Engineer: The target is a PAAR domain-containing protein from Pseudomonas.

Target sequence: MLPLVRVGDSMSPFGGEVLEGHYEAFGQPVACVGDQARCELHGLTHIAEGTSVAIMDGKLVALHGHECDCGCTLVSSLAASFMVVAP

Starting antibody Fv, numbered sequentially along each chain: VH: QVQLVQSGAEVKKPGASVKVSCKGSGYTFTKNIIHWVRQAPGQRLEWIGEIVPRYLSTRYNQKFKGRVTLTVDISASTAYMELSSLRSEDTAVYYCARQLLRPKEPPYFDVWGQGTLVTVSS VL: DVVMTQSPLSLPVTPGEPASISCRSSQSLTSRDGASFVNWYLQKPGQSPQLLIYGASNRFSGVPDRFSGSGSGTDFTLKISRVEAEDVGVYYCMQIWDYTPTFGQGTKVEIK

In silico complex, binder last:
């Protein structure tokens, strides 16, 4: 059970930032497959992975630990305290 | 051999729309990002936007948002840029350019189309 | 948007002599890990742009080793160690760090 990722959330292991999203959850747009991110090592990239159980604007919602095209992973700011999407 | 081949030159009146095509060959179309860049006479290059065929996602320079639409036909390995409500200052050469998805490299545009001159005159 | 400022805008050179082109950005283009997201393009007369340097300092495949790039932060340089006649054209720096990629004004290199 993994939390969703939003604009402003970071990346692992090199750091980064999610730049695009859809609708809002707790004041920030929700990240989906195909949305833009910036990895501190690889630069601009796109979210490559999402869950089939949650869809926004026809795109799969990205969760904590999902990959970008650069191979780095997304880090949810909600991971420690709140589950929004349950598998 | 990797190529991007664009549609031919166009002459348009103010207020019209133009749709430029960019056909790719020599590589897997869905493993790439297609960017659009223009160059007005004597001016610098200006990024218009991108489309990612694998995700059908688009990103636009805010300057053109609302007037530009990027689409793809994956089965034809062709990207399209449509620019509406044309003005005389839209007269430029329009290029498509490819960025490979390479997870370990900084991004760059390695292959460019030949350019499409769009002339907007009253 | 990130403003990219090139210097000089016009660069007449004698064949066989070195050339140097400066590009300055309005914000840092270097990540915390030291990677820089600046590309250099050459547009020869009547042609599309062609890639020379990516990541500030990496020579693209097939580009002669007389071309080199350097710099970090807000200051970047392209050098040509010995200019040849085929090197004439307009050189552009480009940033691809910010959400909206932007180009410099161009530096026209021509044979004196």
């Amino acid at each position: 059970m993994l939390p969703l990722v939003r604009v402003g959330d970071s990346m692992s292991p090199f750091g980064g930032e999610v730049l695009e999203g859809h609708y809002e959850a707790f004041g920030q747009p929700v990240a989906c497959v195909g949305d833009q991110a910036r990895c501190e090592l690889h630069g601009l990239t796109h979210i490559a992975e999402g869950t089939s159980v949650a869809i926004m604007d026809g795109k799969l919602v990205a969760l904590h630990g999902h990959e970008c095209d650069c191979g780095c992973t997304l880090v949810s700011s909600l991971a420690a305290s709140f589950m929004v999407v349950a598998p | 051999q990797v190529q991007l081949v664009q549609s031919g030159a166009e002459v348009k009146k103010p207020g019209a729309s133009v749709k430029v095509s960019c056909k790719g060959s020599g590589y897997t179309f869905t493993k790439n990002i297609i960017h659009w860049v223009r160059q007005a006479p004597g001016q610098r290059l200006e990024w218009i936007g991108e489309i990612v065929p694998r995700y059908l996602s688009t990103r636009y320079n805010q300057k053109f948002k609302g007037r530009v639409t990027l689409t793809v036909d994956i089965s034809a390995s062709t990207a399209y840029m449509e620019l509406s409500s044309l003005r005389s200052e839209d007269t430029a050469v329009y290029y498509c350019a490819r960025q490979l998805l390479r997870p370990k490299e900084p991004p760059y545009f390695d292959v460019w189309g030949q350019g499409t001159l769009v002339t907007v005159s009253s | 948007d990130v403003v990219m400022t090139q210097s000089p805008l016009s660069l007449p050179v004698t064949p066989g002599e070195p050339a140097s082109i400066s590009c300055r950005s309005s914000q840092s283009l270097t990540s915390r890990d030291g990677a820089s997201f600046v590309n250099w393009y050459l547009q020869k007369p009547g042609q599309s742009p062609q890639l020379l340097i990516y990541g500030a300092s990496n020579r693209f495949s097939g580009v002669p080793d007389r071309f080199s790039g350097s710099g970090s932060g807000t200051d970047f340089t392209l050098k040509i160690s010995r200019v040849e006649a085929e090197d004439v054209g307009v050189y552009y720096c480009m940033q691809i760090w910010d959400y909206t990629p932007t180009f410099g004004q161009g530096t026209k290199v021509e044979i004196k």

Analyst: All structures and binding effects discussed here are computed predictions rather than measurements.

Engineer: The first design carries H:R59N, in CDR-H2 of the heavy chain. What happens?

Analyst: The arginine lies against target Q36 and hydrogen-bonds to it. With asparagine, predicted binding is weaker, so the start remains the working design. The variant has no reliable pose, but asparagine may be too short to replace those interactions.

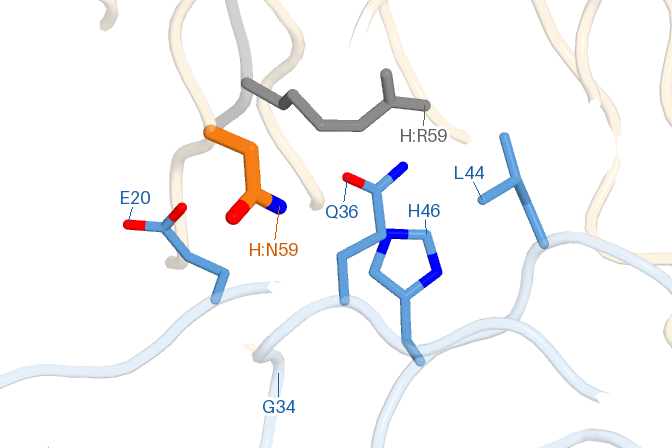
H:R59N is shown with the old side chain gray, the new one orange, and target residues including E20, Q36 and H46 blue. Only one of the repeated predictions is pictured each time, with dashes for its possible hydrogen bonds; the text counts only contacts that most of the models share.

Engineer: What about H:E50H, also in CDR-H2?

Analyst: The glutamate hydrogen-bonds to target H46. This design is expected to be a far weaker binder. Its contacts are uncertain, though histidine is probably a poorer partner for the target's imidazole ring than a carboxylate.

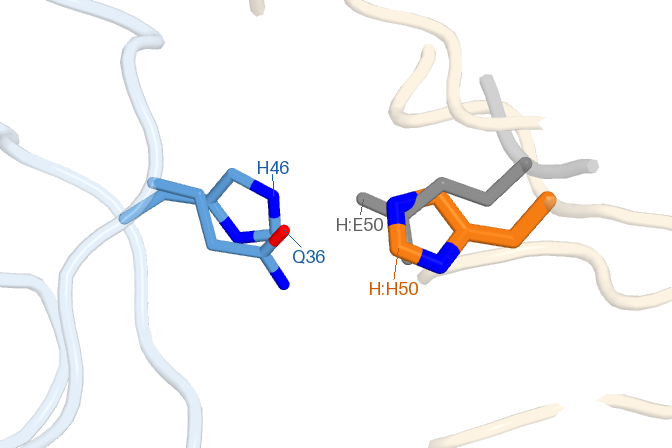
H:E50H is shown beside target Q36 and H46.

Engineer: And H:Y55I, in the same loop?

Analyst: The tyrosine covers target V33, G34, H46, A48 and D69, hydrogen-bonding to D69 and, through its own backbone, to K59. Predicted binding is about the same, and tyrosine stays. Isoleucine retains only target H46 and A48, but H:S57 now meets H46, and L:A35 in the light chain meets target L41. Those gains may offset the losses.

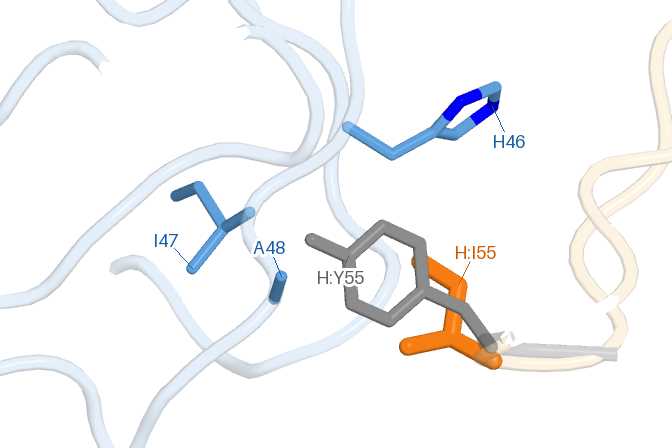
H:Y55I appears near target H46, I47 and A48, with the old binder laid onto the new pose.

Engineer: How does H:R59Y fare?

Analyst: It replaces the arginine bonded to target Q36, and the result is weaker predicted binding. Tyrosine contacts target E20, Q36 and H46 and hydrogen-bonds to E20 and the G34 backbone, while L:Y99 loses contact with Q36. Since these interactions do not compensate, arginine's positive charge near target E20 may matter alongside its reach.

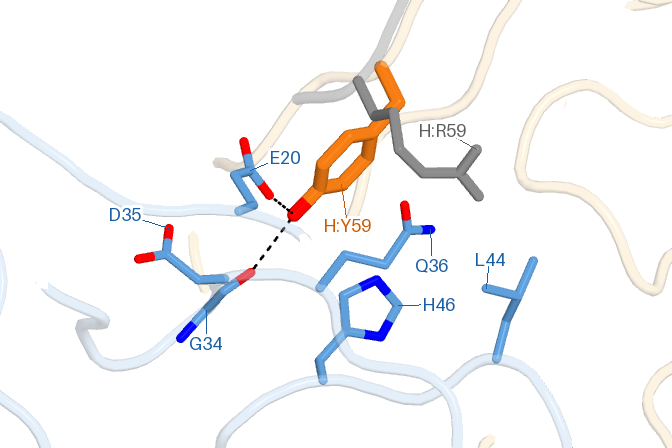
H:R59Y is shown among target E20, G34, Q36 and H46.

Engineer: What does H:E50S do?

Analyst: It removes the carboxylate that bonds to target H46. The design is expected to be a weaker binder. Serine makes no lasting target contact, although L:R32 gains a salt bridge with target E40. Like histidine, serine probably lacks the combination of reach and negative charge that suits this spot.

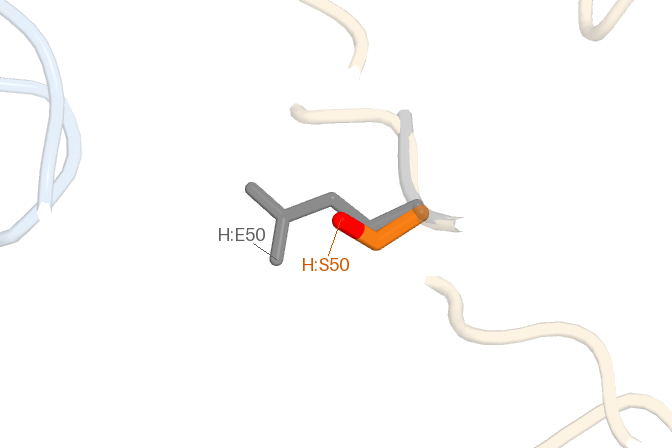
H:E50S appears with the old binder laid onto the new pose and no target residue close enough to draw.

Engineer: In CDR-L1, what comes of L:S31R?

Analyst: The serine rests against target E40 and hydrogen-bonds to its backbone. Predicted binding is far weaker with arginine. No dependable pose emerges, but a long side chain may not fit so near the target backbone.

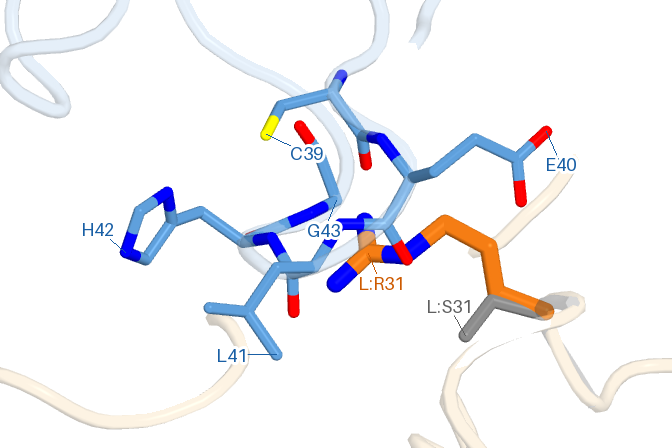
L:S31R is laid onto the earlier design's pose, beside target C39 through G43.

Engineer: And L:S31D?

Analyst: This replaces the same hydroxyl bonded to target E40. Again, a far weaker binder is expected, with an uncertain pose. Aspartate normally cannot donate that hydrogen bond and may repel the glutamate. Both mutations suggest a need for a small, neutral donor.

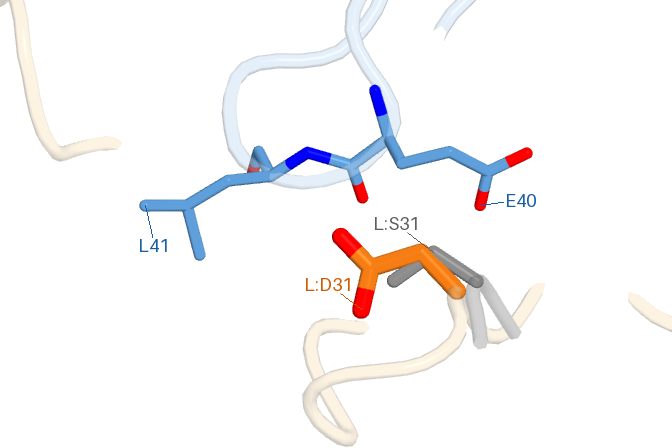
L:S31D is laid onto the earlier design's pose, near target E40 and L41.

Engineer: What about L:F37Q, further along that loop?

Analyst: The phenylalanine ring sits on target H42 and G43. Glutamine makes predicted binding much weaker. Its placement is unresolved, but a flexible polar group likely cannot cover this target loop as a flat ring does.

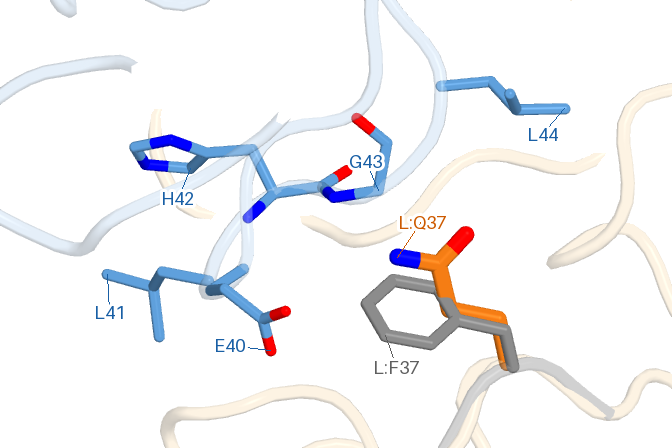
L:F37Q is laid onto the earlier design's pose, alongside target E40 through L44.

Engineer: Turning to CDR-H3, how does H:P106W do?

Analyst: The proline only grazes target H42. Predicted binding is weaker with tryptophan, which finds no consistent target contact. Losing proline's constraint may disturb the loop while the added bulk contributes little.

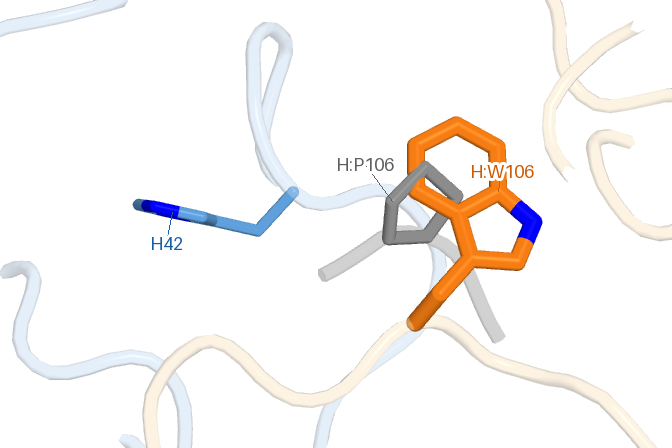
H:P106W is shown near target H42.

Engineer: And nearby H:K104Y?

Analyst: The lysine also just brushes target H42. Predicted binding is essentially unchanged, so the working design is still the start. Tyrosine only skims target H42 and C70, suggesting that neither side chain contributes much.

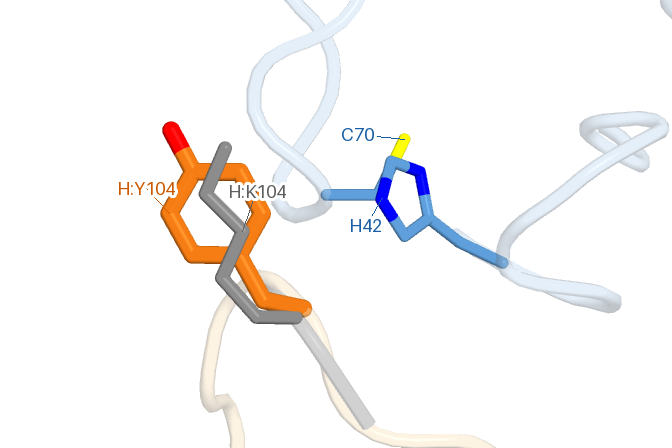
H:K104Y is shown with target H42 and C70.

Engineer: Back in CDR-H2, what does H:T58S give?

Analyst: The threonine has marginal contact with target E20. This variant is expected to be a stronger binder and becomes the working design. Serine has no persistent target contact, while L:W97 gains one with target G43. The local contacts do not explain the improvement, so the effect may be indirect.

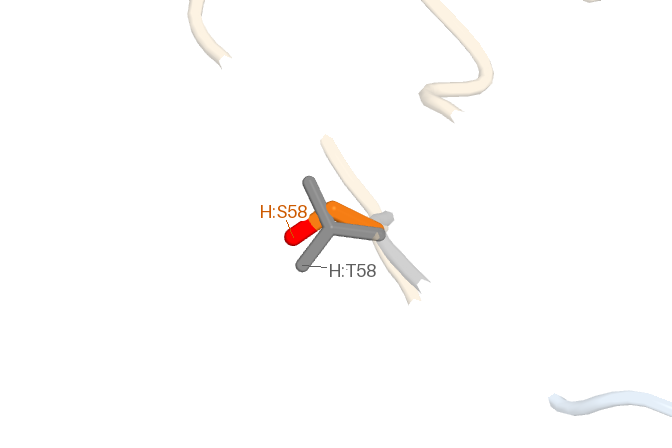
H:T58S is shown with no target residue close enough to draw.

Engineer: With that serine in place, what does H:R59N do?

Analyst: Here the arginine touches target E20 and Q36 and hydrogen-bonds to Q36. Predicted binding is far weaker than for the working design. Asparagine still touches Q36 but loses the hydrogen bond and the E20 contact, consistent with a need for both length and positive charge.

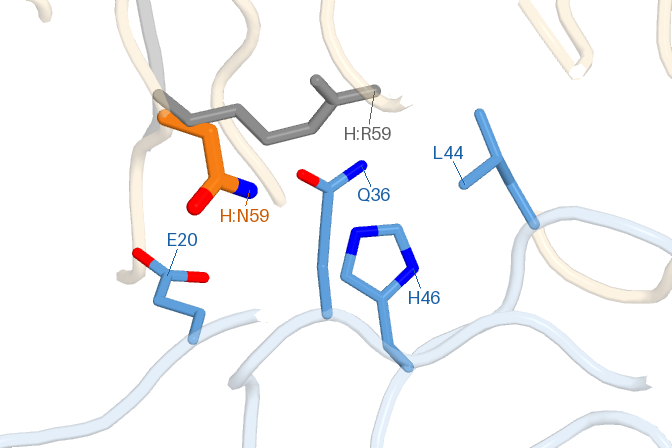
H:R59N is shown with target E20, Q36, L44 and H46.

Engineer: How about H:S57I?

Analyst: This CDR-H2 serine nestles against target G34 and hydrogen-bonds to its backbone. A much weaker binder is expected, so serine stays. Isoleucine contacts target G34 and K59, and L:W97 loses its contact with target G43. Hydrophobic bulk apparently cannot replace the hydroxyl's bond.

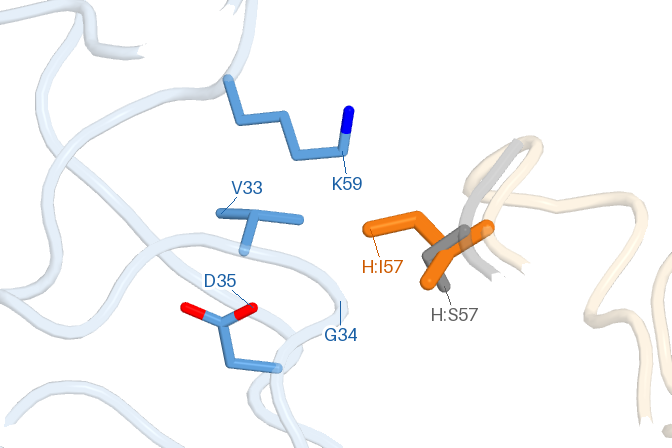
H:S57I is shown beside target V33, G34, D35 and K59.

Engineer: In CDR-L3, what happens with L:Y99E?

Analyst: The tyrosine lies against target L19, E20 and Q36, hydrogen-bonding to E20. Predicted binding is stronger, and the mutation joins H:T58S in the working design. Glutamate makes only glancing contact with target L19, Q36, R38 and L44. Attraction to R38 is possible, but these contacts do not clearly account for the gain.

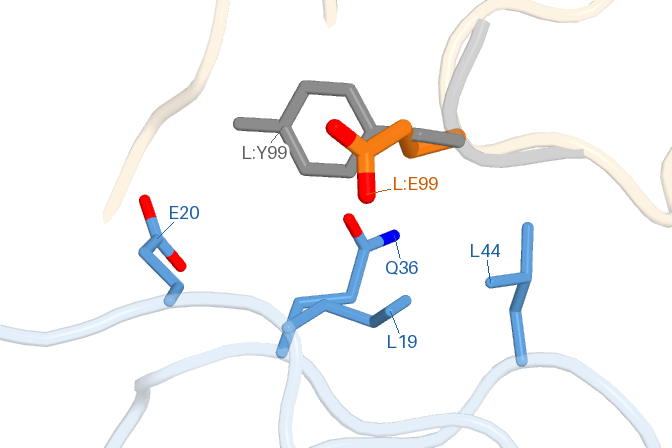
L:Y99E is shown among target L19, E20, Q36 and L44.

Engineer: What does L:D33V do in CDR-L1?

Analyst: The aspartate scarcely reaches target F14, E40 and L41. With valine, the design is expected to be a stronger binder, and it becomes the working design. Valine settles against target E40 and L41, probably adding hydrophobic contact while removing a negative charge beside the glutamate.

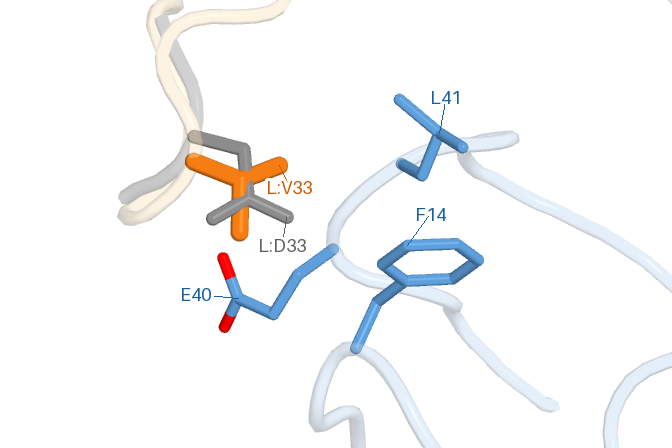
L:D33V is shown with target F14, E40 and L41.

Engineer: And L:V33Y at that position?

Analyst: It replaces the valine resting on target E40 and L41. Predicted binding stays about level, so valine is kept. Tyrosine preserves those contacts, touches target F14 and hydrogen-bonds to its backbone, while L:E99 loses contact with target L19. The changes may cancel, or an uncharged side chain against E40 and L41 may be enough.

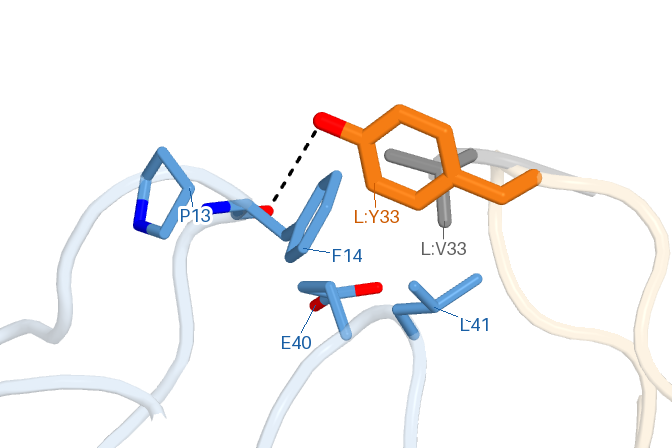
L:V33Y is shown near target P13, F14, E40 and L41.

Engineer: Which design is best overall?

Analyst: The one combining H:T58S, L:Y99E and L:D33V. It is expected to be a far stronger binder than the start, and its interface is modelled with confidence.

Final sequences: VH: QVQLVQSGAEVKKPGASVKVSCKGSGYTFTKNIIHWVRQAPGQRLEWIGEIVPRYLSSRYNQKFKGRVTLTVDISASTAYMELSSLRSEDTAVYYCARQLLRPKEPPYFDVWGQGTLVTVSS VL: DVVMTQSPLSLPVTPGEPASISCRSSQSLTSRVGASFVNWYLQKPGQSPQLLIYGASNRFSGVPDRFSGSGSGTDFTLKISRVEAEDVGVYYCMQIWDETPTFGQGTKVEIK

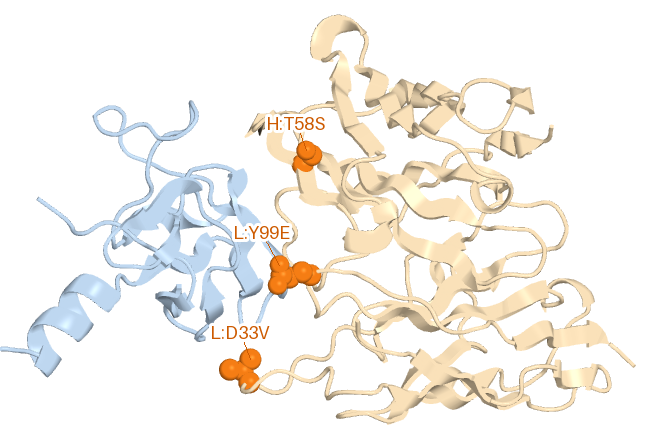
The final complex shows the target in pale blue, the binder in pale orange, and side chains that differ from the start as orange spheres.

Engineer: So what does this target want from a binder?

Analyst: In the heavy chain, the predictions favor a carboxylate at H:E50 facing target H46, which H:I33 and H:V52 also touch. They favor a long, positive side chain at H:R59, which in the final model forms a salt bridge with target E20 and hydrogen-bonds to H46 and the G34 backbone. Small hydroxyl side chains at H:S57 and L:S31 suit the target backbone at G34 and E40, respectively.

The light chain does best with a ring at L:F37 over target H42 and G43, and an uncharged residue such as L:V33 against target E40 and L41. H:S58 and L:E99 are favored for less clear reasons, while H:Y55 and H:K104 tolerate the replacements tried.

The predictions argue against bulk or charge in place of the backbone-bonding serines, an acid at L:V33, tryptophan at H:P106, and giving up the charge of H:E50 or H:R59 or the ring of L:F37.